# Side-chain substitutions in a minibinder against a Vogesella hemerythrin domain-containing protein

The target is a hemerythrin domain-containing protein from Vogesella.

Target sequence: MNLHEYLIAAHRRCRLLLGEVRHQVDGDAWVTAQQQCRALCVEMDGHFTDEEQILYPLFEQATAMPRGPTEIMRYEHDQMRELMEAMYQAISQQQRQRFDELADSLQQLLQQHNVKEESILYPFCQPGPAAMMALLADKPSDPA

Starting minibinder sequence: MTKEELLRRVDEVYEEARDFAREHGDEELAEAADGLRRFRDFMADSAPSEEDAELLEFAIELLEFQMRRR

In silico complex, binder last:
Amino acid sequence: MNLHEYLIAAHRRCRLLLGEVRHQVDGDAWVTAQQQCRALCVEMDGHFTDEEQILYPLFEQATAMPRGPTEIMRYEHDQMRELMEAMYQAISQQQRQRFDELADSLQQLLQQHNVKEESILYPFCQPGPAAMMALLADKPSDPA
Amino acid sequence: MTKEELLRRVDEVYEEARDFAREHGDEELAEAADGLRRFRDFMADSAPSEEDAELLEFAIELLEFQMRRR
């Protein structure tokens, strides 16, 4: 699995997990929704960290653009982290309307964010397969 | 630069990159050109922010840089 396939798979998993959290809230399954929201937060933060530690530096090095596009993407990561934290609190307090508003915002931002990465950044990030696959399998910030 | 001028510049760079990629058999450049077109279409259907316009300008520069390197 190359870097693109690894990261795109994470995009799909995050979208599916968000959908599962929304499904559980729709069914008033608050305990399950809270567990799934925690799993979503872990998955998204790990994915953001992979991009911040591996993908974005590769892009900056390959393009000689040290802060332009990747600074925008890092800012969006922080916005989504804030949305996820607020979503977790809304679930904990069983605030359906607030949760729905936050989940709508996260879903829209995530879709737009992923399109920008897949369309603009990923085409310029083609690492050597063996070295990058080994690094992704043994991530320094999240070894397991 | 106005939204219309930016989109027109994108269309020009896309056509150059598509033709360049075809002439050189460069699939990676073709994928980058397709990405630029998709993002251009995304911006044409919306009210782009200043950040979206800046990202599009960066994407144009990146594509032009890749053509010079190949």

All structures and effects described here come from computation, and none has been measured experimentally.

1. The first step puts lysine in place of Phe65, in helix 3 of the starting binder, whose position on the target is too uncertain to assign contacts. Predicted target engagement improves, and the variant becomes the baseline, the design on which further substitutions are made. Lys65 makes no consistent contact with the target, so contacts do not explain the gain.

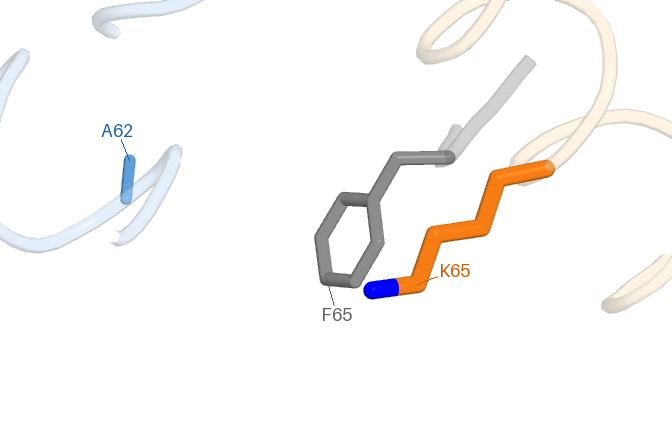
Lysine in place of binder Phe65, shown with target Ala62, with the old side chain gray, the new one orange and the target blue. Each close-up shows one of several predicted models, with close polar atoms joined by dashes; the description keeps to bonds found in a majority of the models.

2. Tyrosine goes in place of Leu36, a helix 2 residue that only grazes target Ser119 and Ile120. The variant is predicted to associate less readily than the baseline and is set aside. It cannot be placed reliably on the target, perhaps because this position has too little room for an aromatic ring.

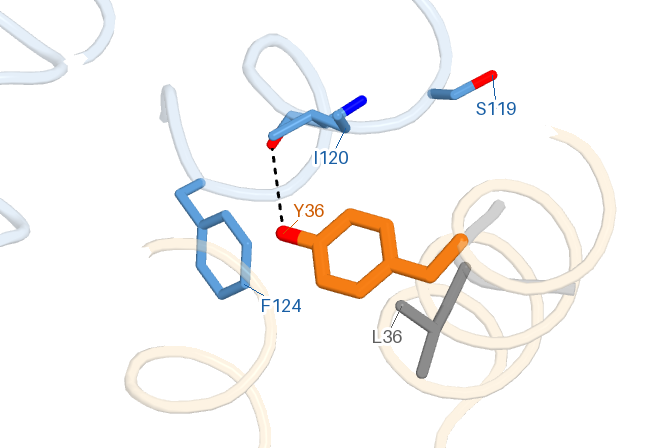
Tyrosine in place of binder Leu36, with target Ser119, Ile120 and Phe124.

3. Helix 2 receives isoleucine in place of Phe39, whose ring lies against target Val115, Lys116, Ser119 and Ile120. With isoleucine present, the binder is expected to underperform the baseline, so Phe39 stays. No well-defined binding arrangement emerges, which suggests that a shorter, branched side chain, although hydrophobic, cannot cover this stretch of target helix.

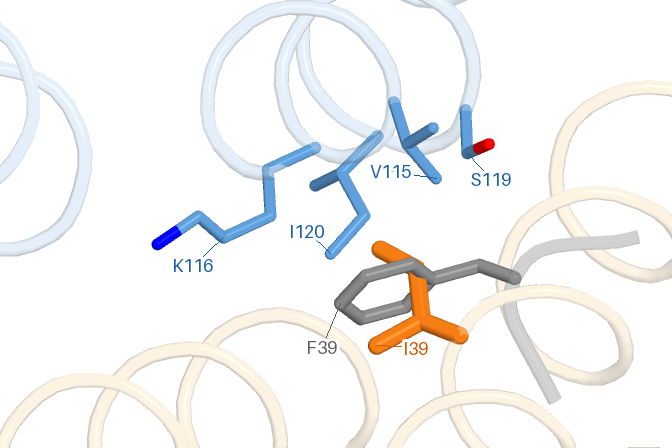
Isoleucine in place of binder Phe39, with target Val115, Lys116, Ser119 and Ile120.

4. This step tries tyrosine in place of Phe42, which rests on target Gln112 and Val115 from helix 2. Computed engagement is comparable to the baseline, which is retained. Tyrosine keeps the same partners, as its similar ring would suggest. Binder Glu31 also gains contact with target Pro123, and binder Leu62 with target Phe59, without evident benefit.

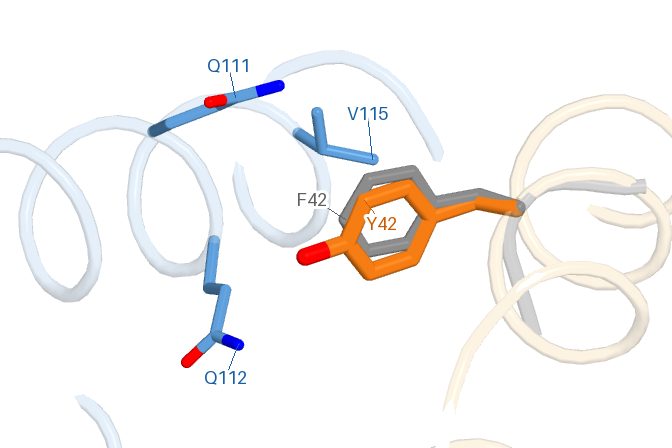
Tyrosine in place of binder Phe42, with target Gln111, Gln112 and Val115.

5. Arginine is introduced in place of Leu56, a helix 3 residue with no persistent target contact. The variant is predicted to associate far less readily than the baseline and is discarded. Its position on the target becomes uncertain. Leucine may support the packing of the binder's own helices, which a long, charged side chain could disturb.

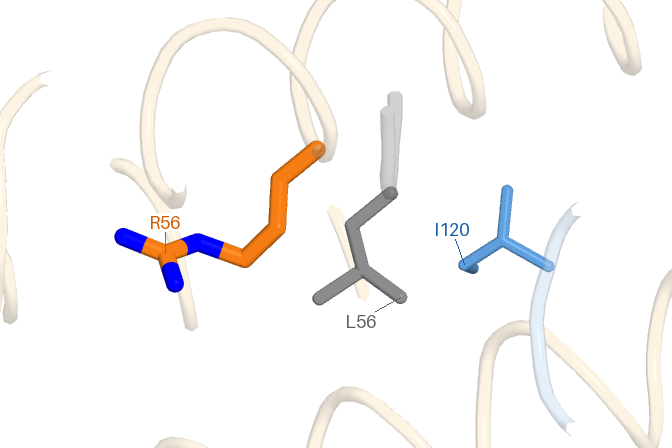
Arginine in place of binder Leu56, with target Ile120.

6. Helix 3 takes tyrosine in place of Phe58, which sits against target Phe59, Thr63 and Met65. With this substitution, the binder is predicted to outperform the baseline by a wide margin, and Tyr58 is carried forward. The ring keeps target Met65 but now meets Gly68, Pro69 and Ile72, while binder Leu62 picks up target Phe59 and binder Glu31 reaches target Pro123. The hydroxyl has no identified hydrogen bond to the target, so it may help by favoring a ring position that leaves the hydrophobic target Phe59 to the leucine.

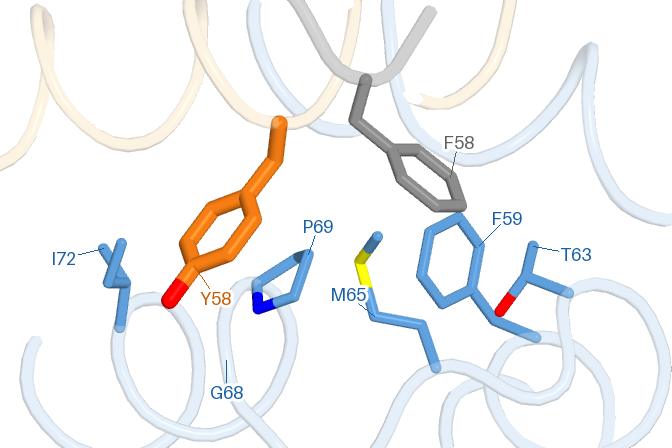
Tyrosine in place of binder Phe58, with target Phe59, Thr63, Met65, Gly68, Pro69 and Ile72.

7. Tyrosine in place of Phe42 is tried on the new baseline, where the phenylalanine touches target Gln111, Gln112 and Val115. Modelled engagement is reduced, and Phe42 remains. Tyr42 hydrogen-bonds to target Gln112 and still lies against it, but loses Gln111 and Val115. Since the same substitution was neutral when it preserved the packing, the hydrogen bond probably fails to repay the lost surface.

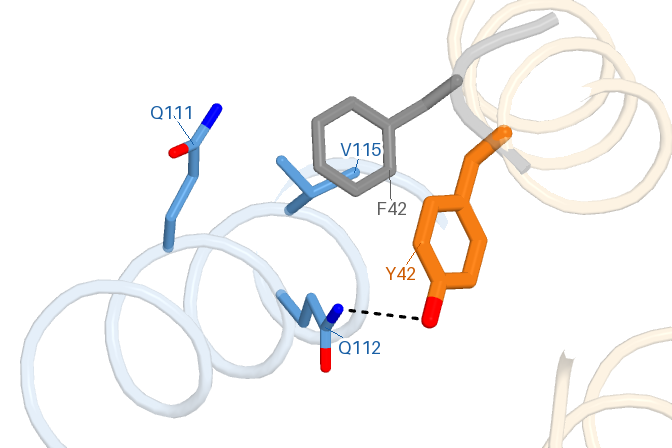
Tyrosine in place of binder Phe42, beside target Gln111, Gln112 and Val115.

8. Asparagine goes in place of binder Phe39, which now rests on target Lys116 and Ile120. The variant is expected to associate far less readily than the baseline and is dropped. Asn39 keeps target Ile120 and hydrogen-bonds to Ser119, but loses Lys116. Together with the isoleucine result, this suggests a need for a broad nonpolar ring, which can cover both the target's isoleucine and the hydrocarbon stem of its lysine.

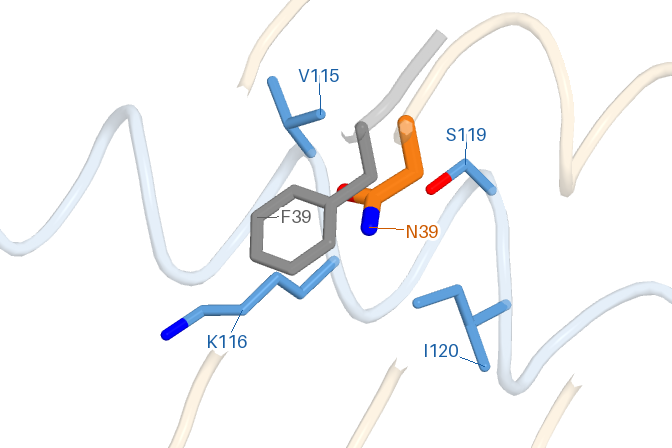
Asparagine in place of binder Phe39, with target Val115, Lys116, Ser119 and Ile120.

9. Helix 2 receives phenylalanine in place of Glu31, which leans on target Pro123. With phenylalanine present, the binder is predicted to underperform the baseline, so glutamate stays. The ring reaches only the same proline, and plausibly trades a well-solvated charge for exposed hydrophobic surface.

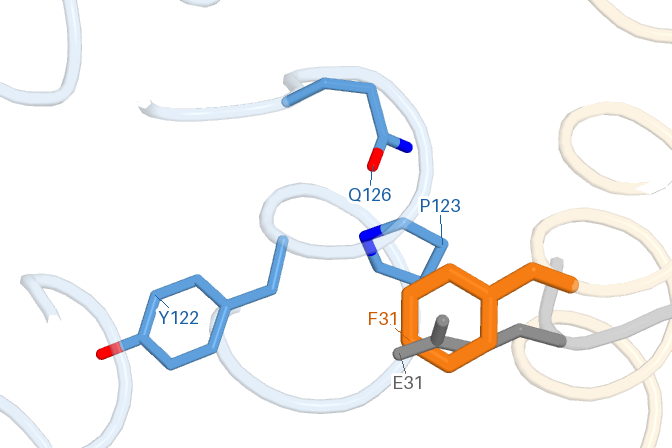
Phenylalanine in place of binder Glu31, with target Tyr122, Pro123 and Gln126.

10. This step puts glutamine in place of Arg38, a helix 2 residue in glancing contact with target Glu118 and Ser119. Predicted engagement falls relative to the baseline, and Arg38 is kept. Gln38 brushes only the serine. Losing a loose attraction between arginine and the target's glutamate may be responsible, although no salt bridge was evident.

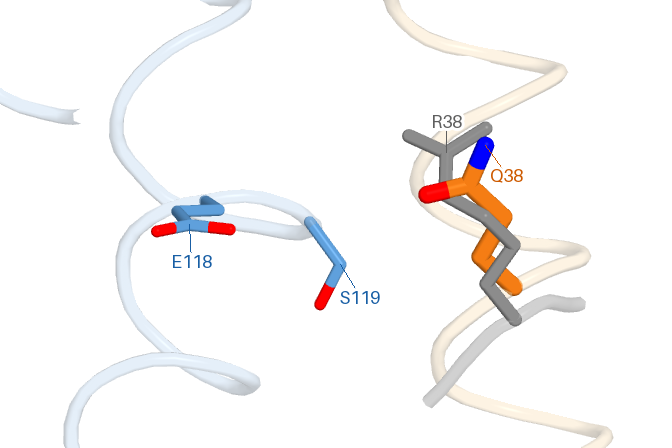
Glutamine in place of binder Arg38, with target Glu118 and Ser119.

11. Glycine is introduced in place of Ala32, which meets target Phe124 from helix 2. The variant is modelled as associating less readily than the baseline and is not retained. Gly32 merely skims target Pro123 and Phe124. Removing the methyl group probably loosens the fit against the aromatic ring, and glycine may also destabilize the helix.

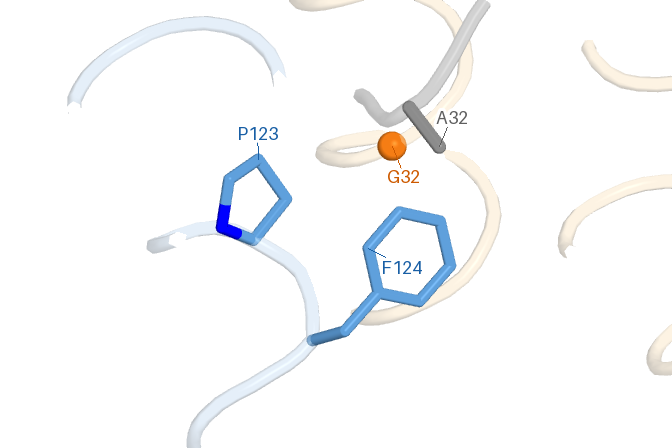
Glycine in place of binder Ala32, with target Pro123 and Phe124.

12. Four substitutions arrive together: lysine in place of Arg40 in helix 2, asparagine in place of Ser49 in a loop, and, in helix 3, asparagine in place of Glu51 and arginine in place of Glu54. Arg40 and Ser49 have no regular target partner, whereas Glu51 lies against target Ile72 and Glu54 grazes it. With all four present, the binder is predicted to outperform the baseline and replaces it. Lys40 and Asn49 still lack stable contacts, Asn51 keeps target Ile72, and Arg54 settles onto it, although binder Leu62 loses target Phe59. Closer packing or less negative charge near target Glu76 could account for the gain, but no substitution can be credited individually.

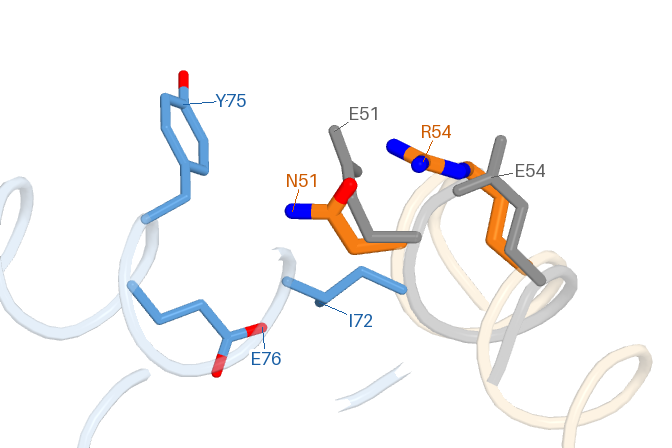
Asparagine in place of binder Glu51 and arginine in place of binder Glu54, with target Ile72, Tyr75 and Glu76.

13. Helix 3 takes isoleucine in place of Leu62, which contacts target Thr63, Met65 and Phe124. Computed engagement is comparable to the baseline, so leucine stays. Ile62 keeps these partners and adds target Phe59, while binder Phe39 gains target Val115. The two isomers appear to fill this largely hydrophobic patch about equally well.

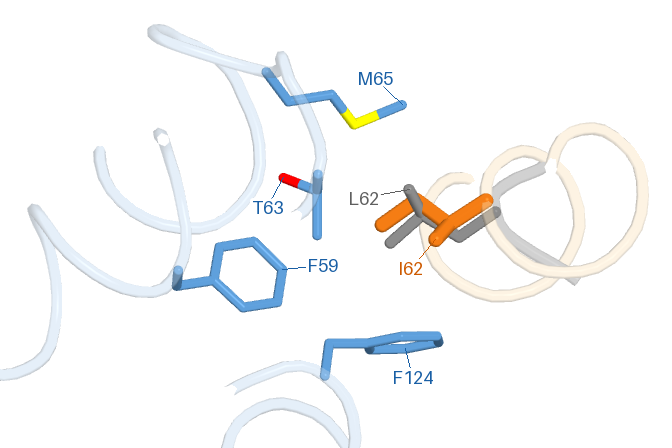
Isoleucine in place of binder Leu62, with target Phe59, Thr63, Met65 and Phe124.

14. Tyrosine goes in place of binder Lys65, which now lightly touches target Thr63. The variant is predicted to associate about as readily as the baseline, and lysine is retained. Tyr65 finds no lasting target contact, suggesting a peripheral position. Because this ring is tolerated, any advantage over the original phenylalanine may reflect polarity more than charge.

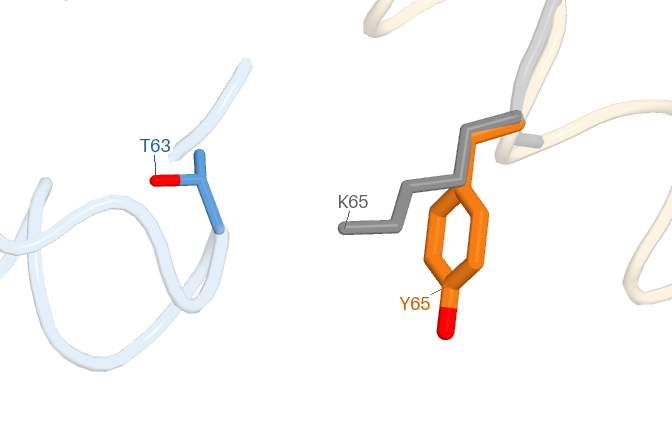
Tyrosine in place of binder Lys65, with target Thr63.

15. This step puts valine in place of Leu55, a helix 3 residue set among target Pro69, Lys116 and Ile120. With valine present, the binder is expected to outperform the baseline, and the substitution is adopted. Val55 keeps those partners and adds target Ile72. Binder Phe39 gains target Val115, and binder Asn49 and Asn51 form hydrogen bonds to target Gln112 and Glu76, respectively. The smaller side chain may let the two surfaces sit closer together.

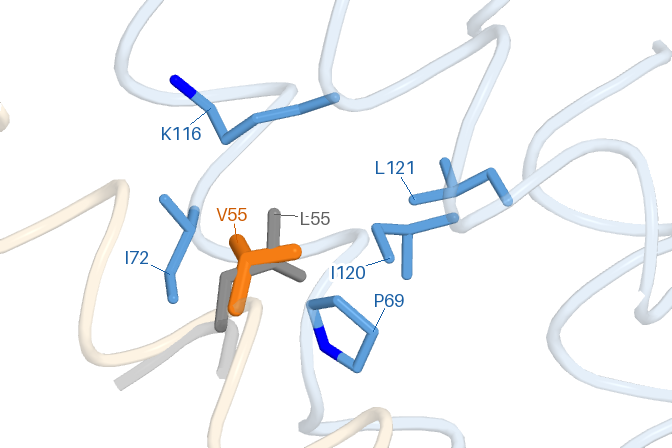
Valine in place of binder Leu55, with target Pro69, Ile72, Lys116, Ile120 and Leu121.

16. Isoleucine in place of Leu62 is tried on this baseline, where the leucine lies against target Phe59, Thr63, Met65 and Phe124. Predicted engagement is about unchanged, and Leu62 remains. Ile62 touches the same residues, again suggesting that the patch tolerates either branching pattern.

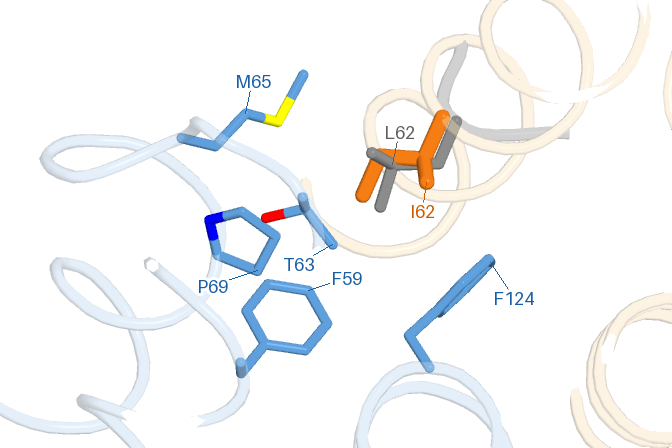
Isoleucine in place of binder Leu62, with target Phe59, Thr63, Met65, Pro69 and Phe124.

The best design is that of step 15, which carries Lys40, Asn49, Asn51, Arg54, Val55, Tyr58 and Lys65. Its interface is modelled with confidence, and it is predicted to engage the target far better than the starting design.

Final minibinder sequence: MTKEELLRRVDEVYEEARDFAREHGDEELAEAADGLRRFKDFMADSAPNENDARVLEYAIELLEKQMRRR

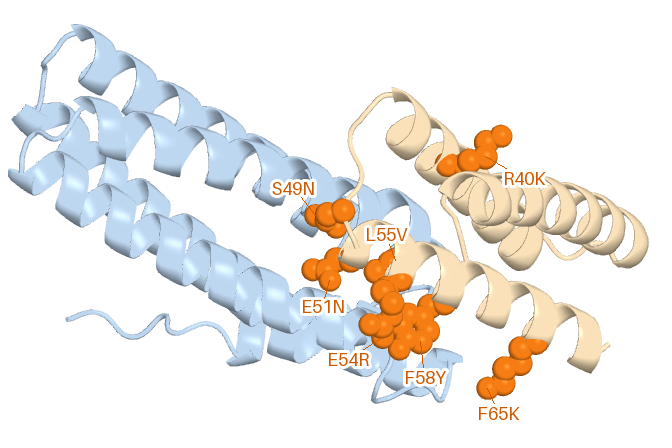
The whole final complex, with the target pale blue, the binder pale orange and the side chains that differ from the start as orange spheres.

The predictions favor a binder whose helices 2 and 3 present a closely fitted, mostly nonpolar face. On helix 3, this means tyrosine at position 58 against target Met65, Gly68, Pro69 and Ile72, a compact valine at 55 among target Pro69, Ile72, Lys116 and Ile120, and leucine or isoleucine at 62 against target Phe59, Thr63, Met65 and Phe124. On helix 2, it means phenylalanines at 39 and 42 along the target helix from Gln111 to Ile120, and alanine at 32 against target Phe124.

Around this face, the predictions favor polar side chains, including binder Glu31 and Arg38. The final model also has hydrogen bonds from binder Asn49 and Asn51 and a salt bridge from binder Asp52 to target Lys116, although that aspartate lies near the like charge of target Glu76 and none of these residues was tested alone. The predictions argue against smaller side chains at binder position 39, glycine at 32, aromatic rings at 31 or 36, arginine at 56, and hydrogen bonds gained at the expense of aromatic packing.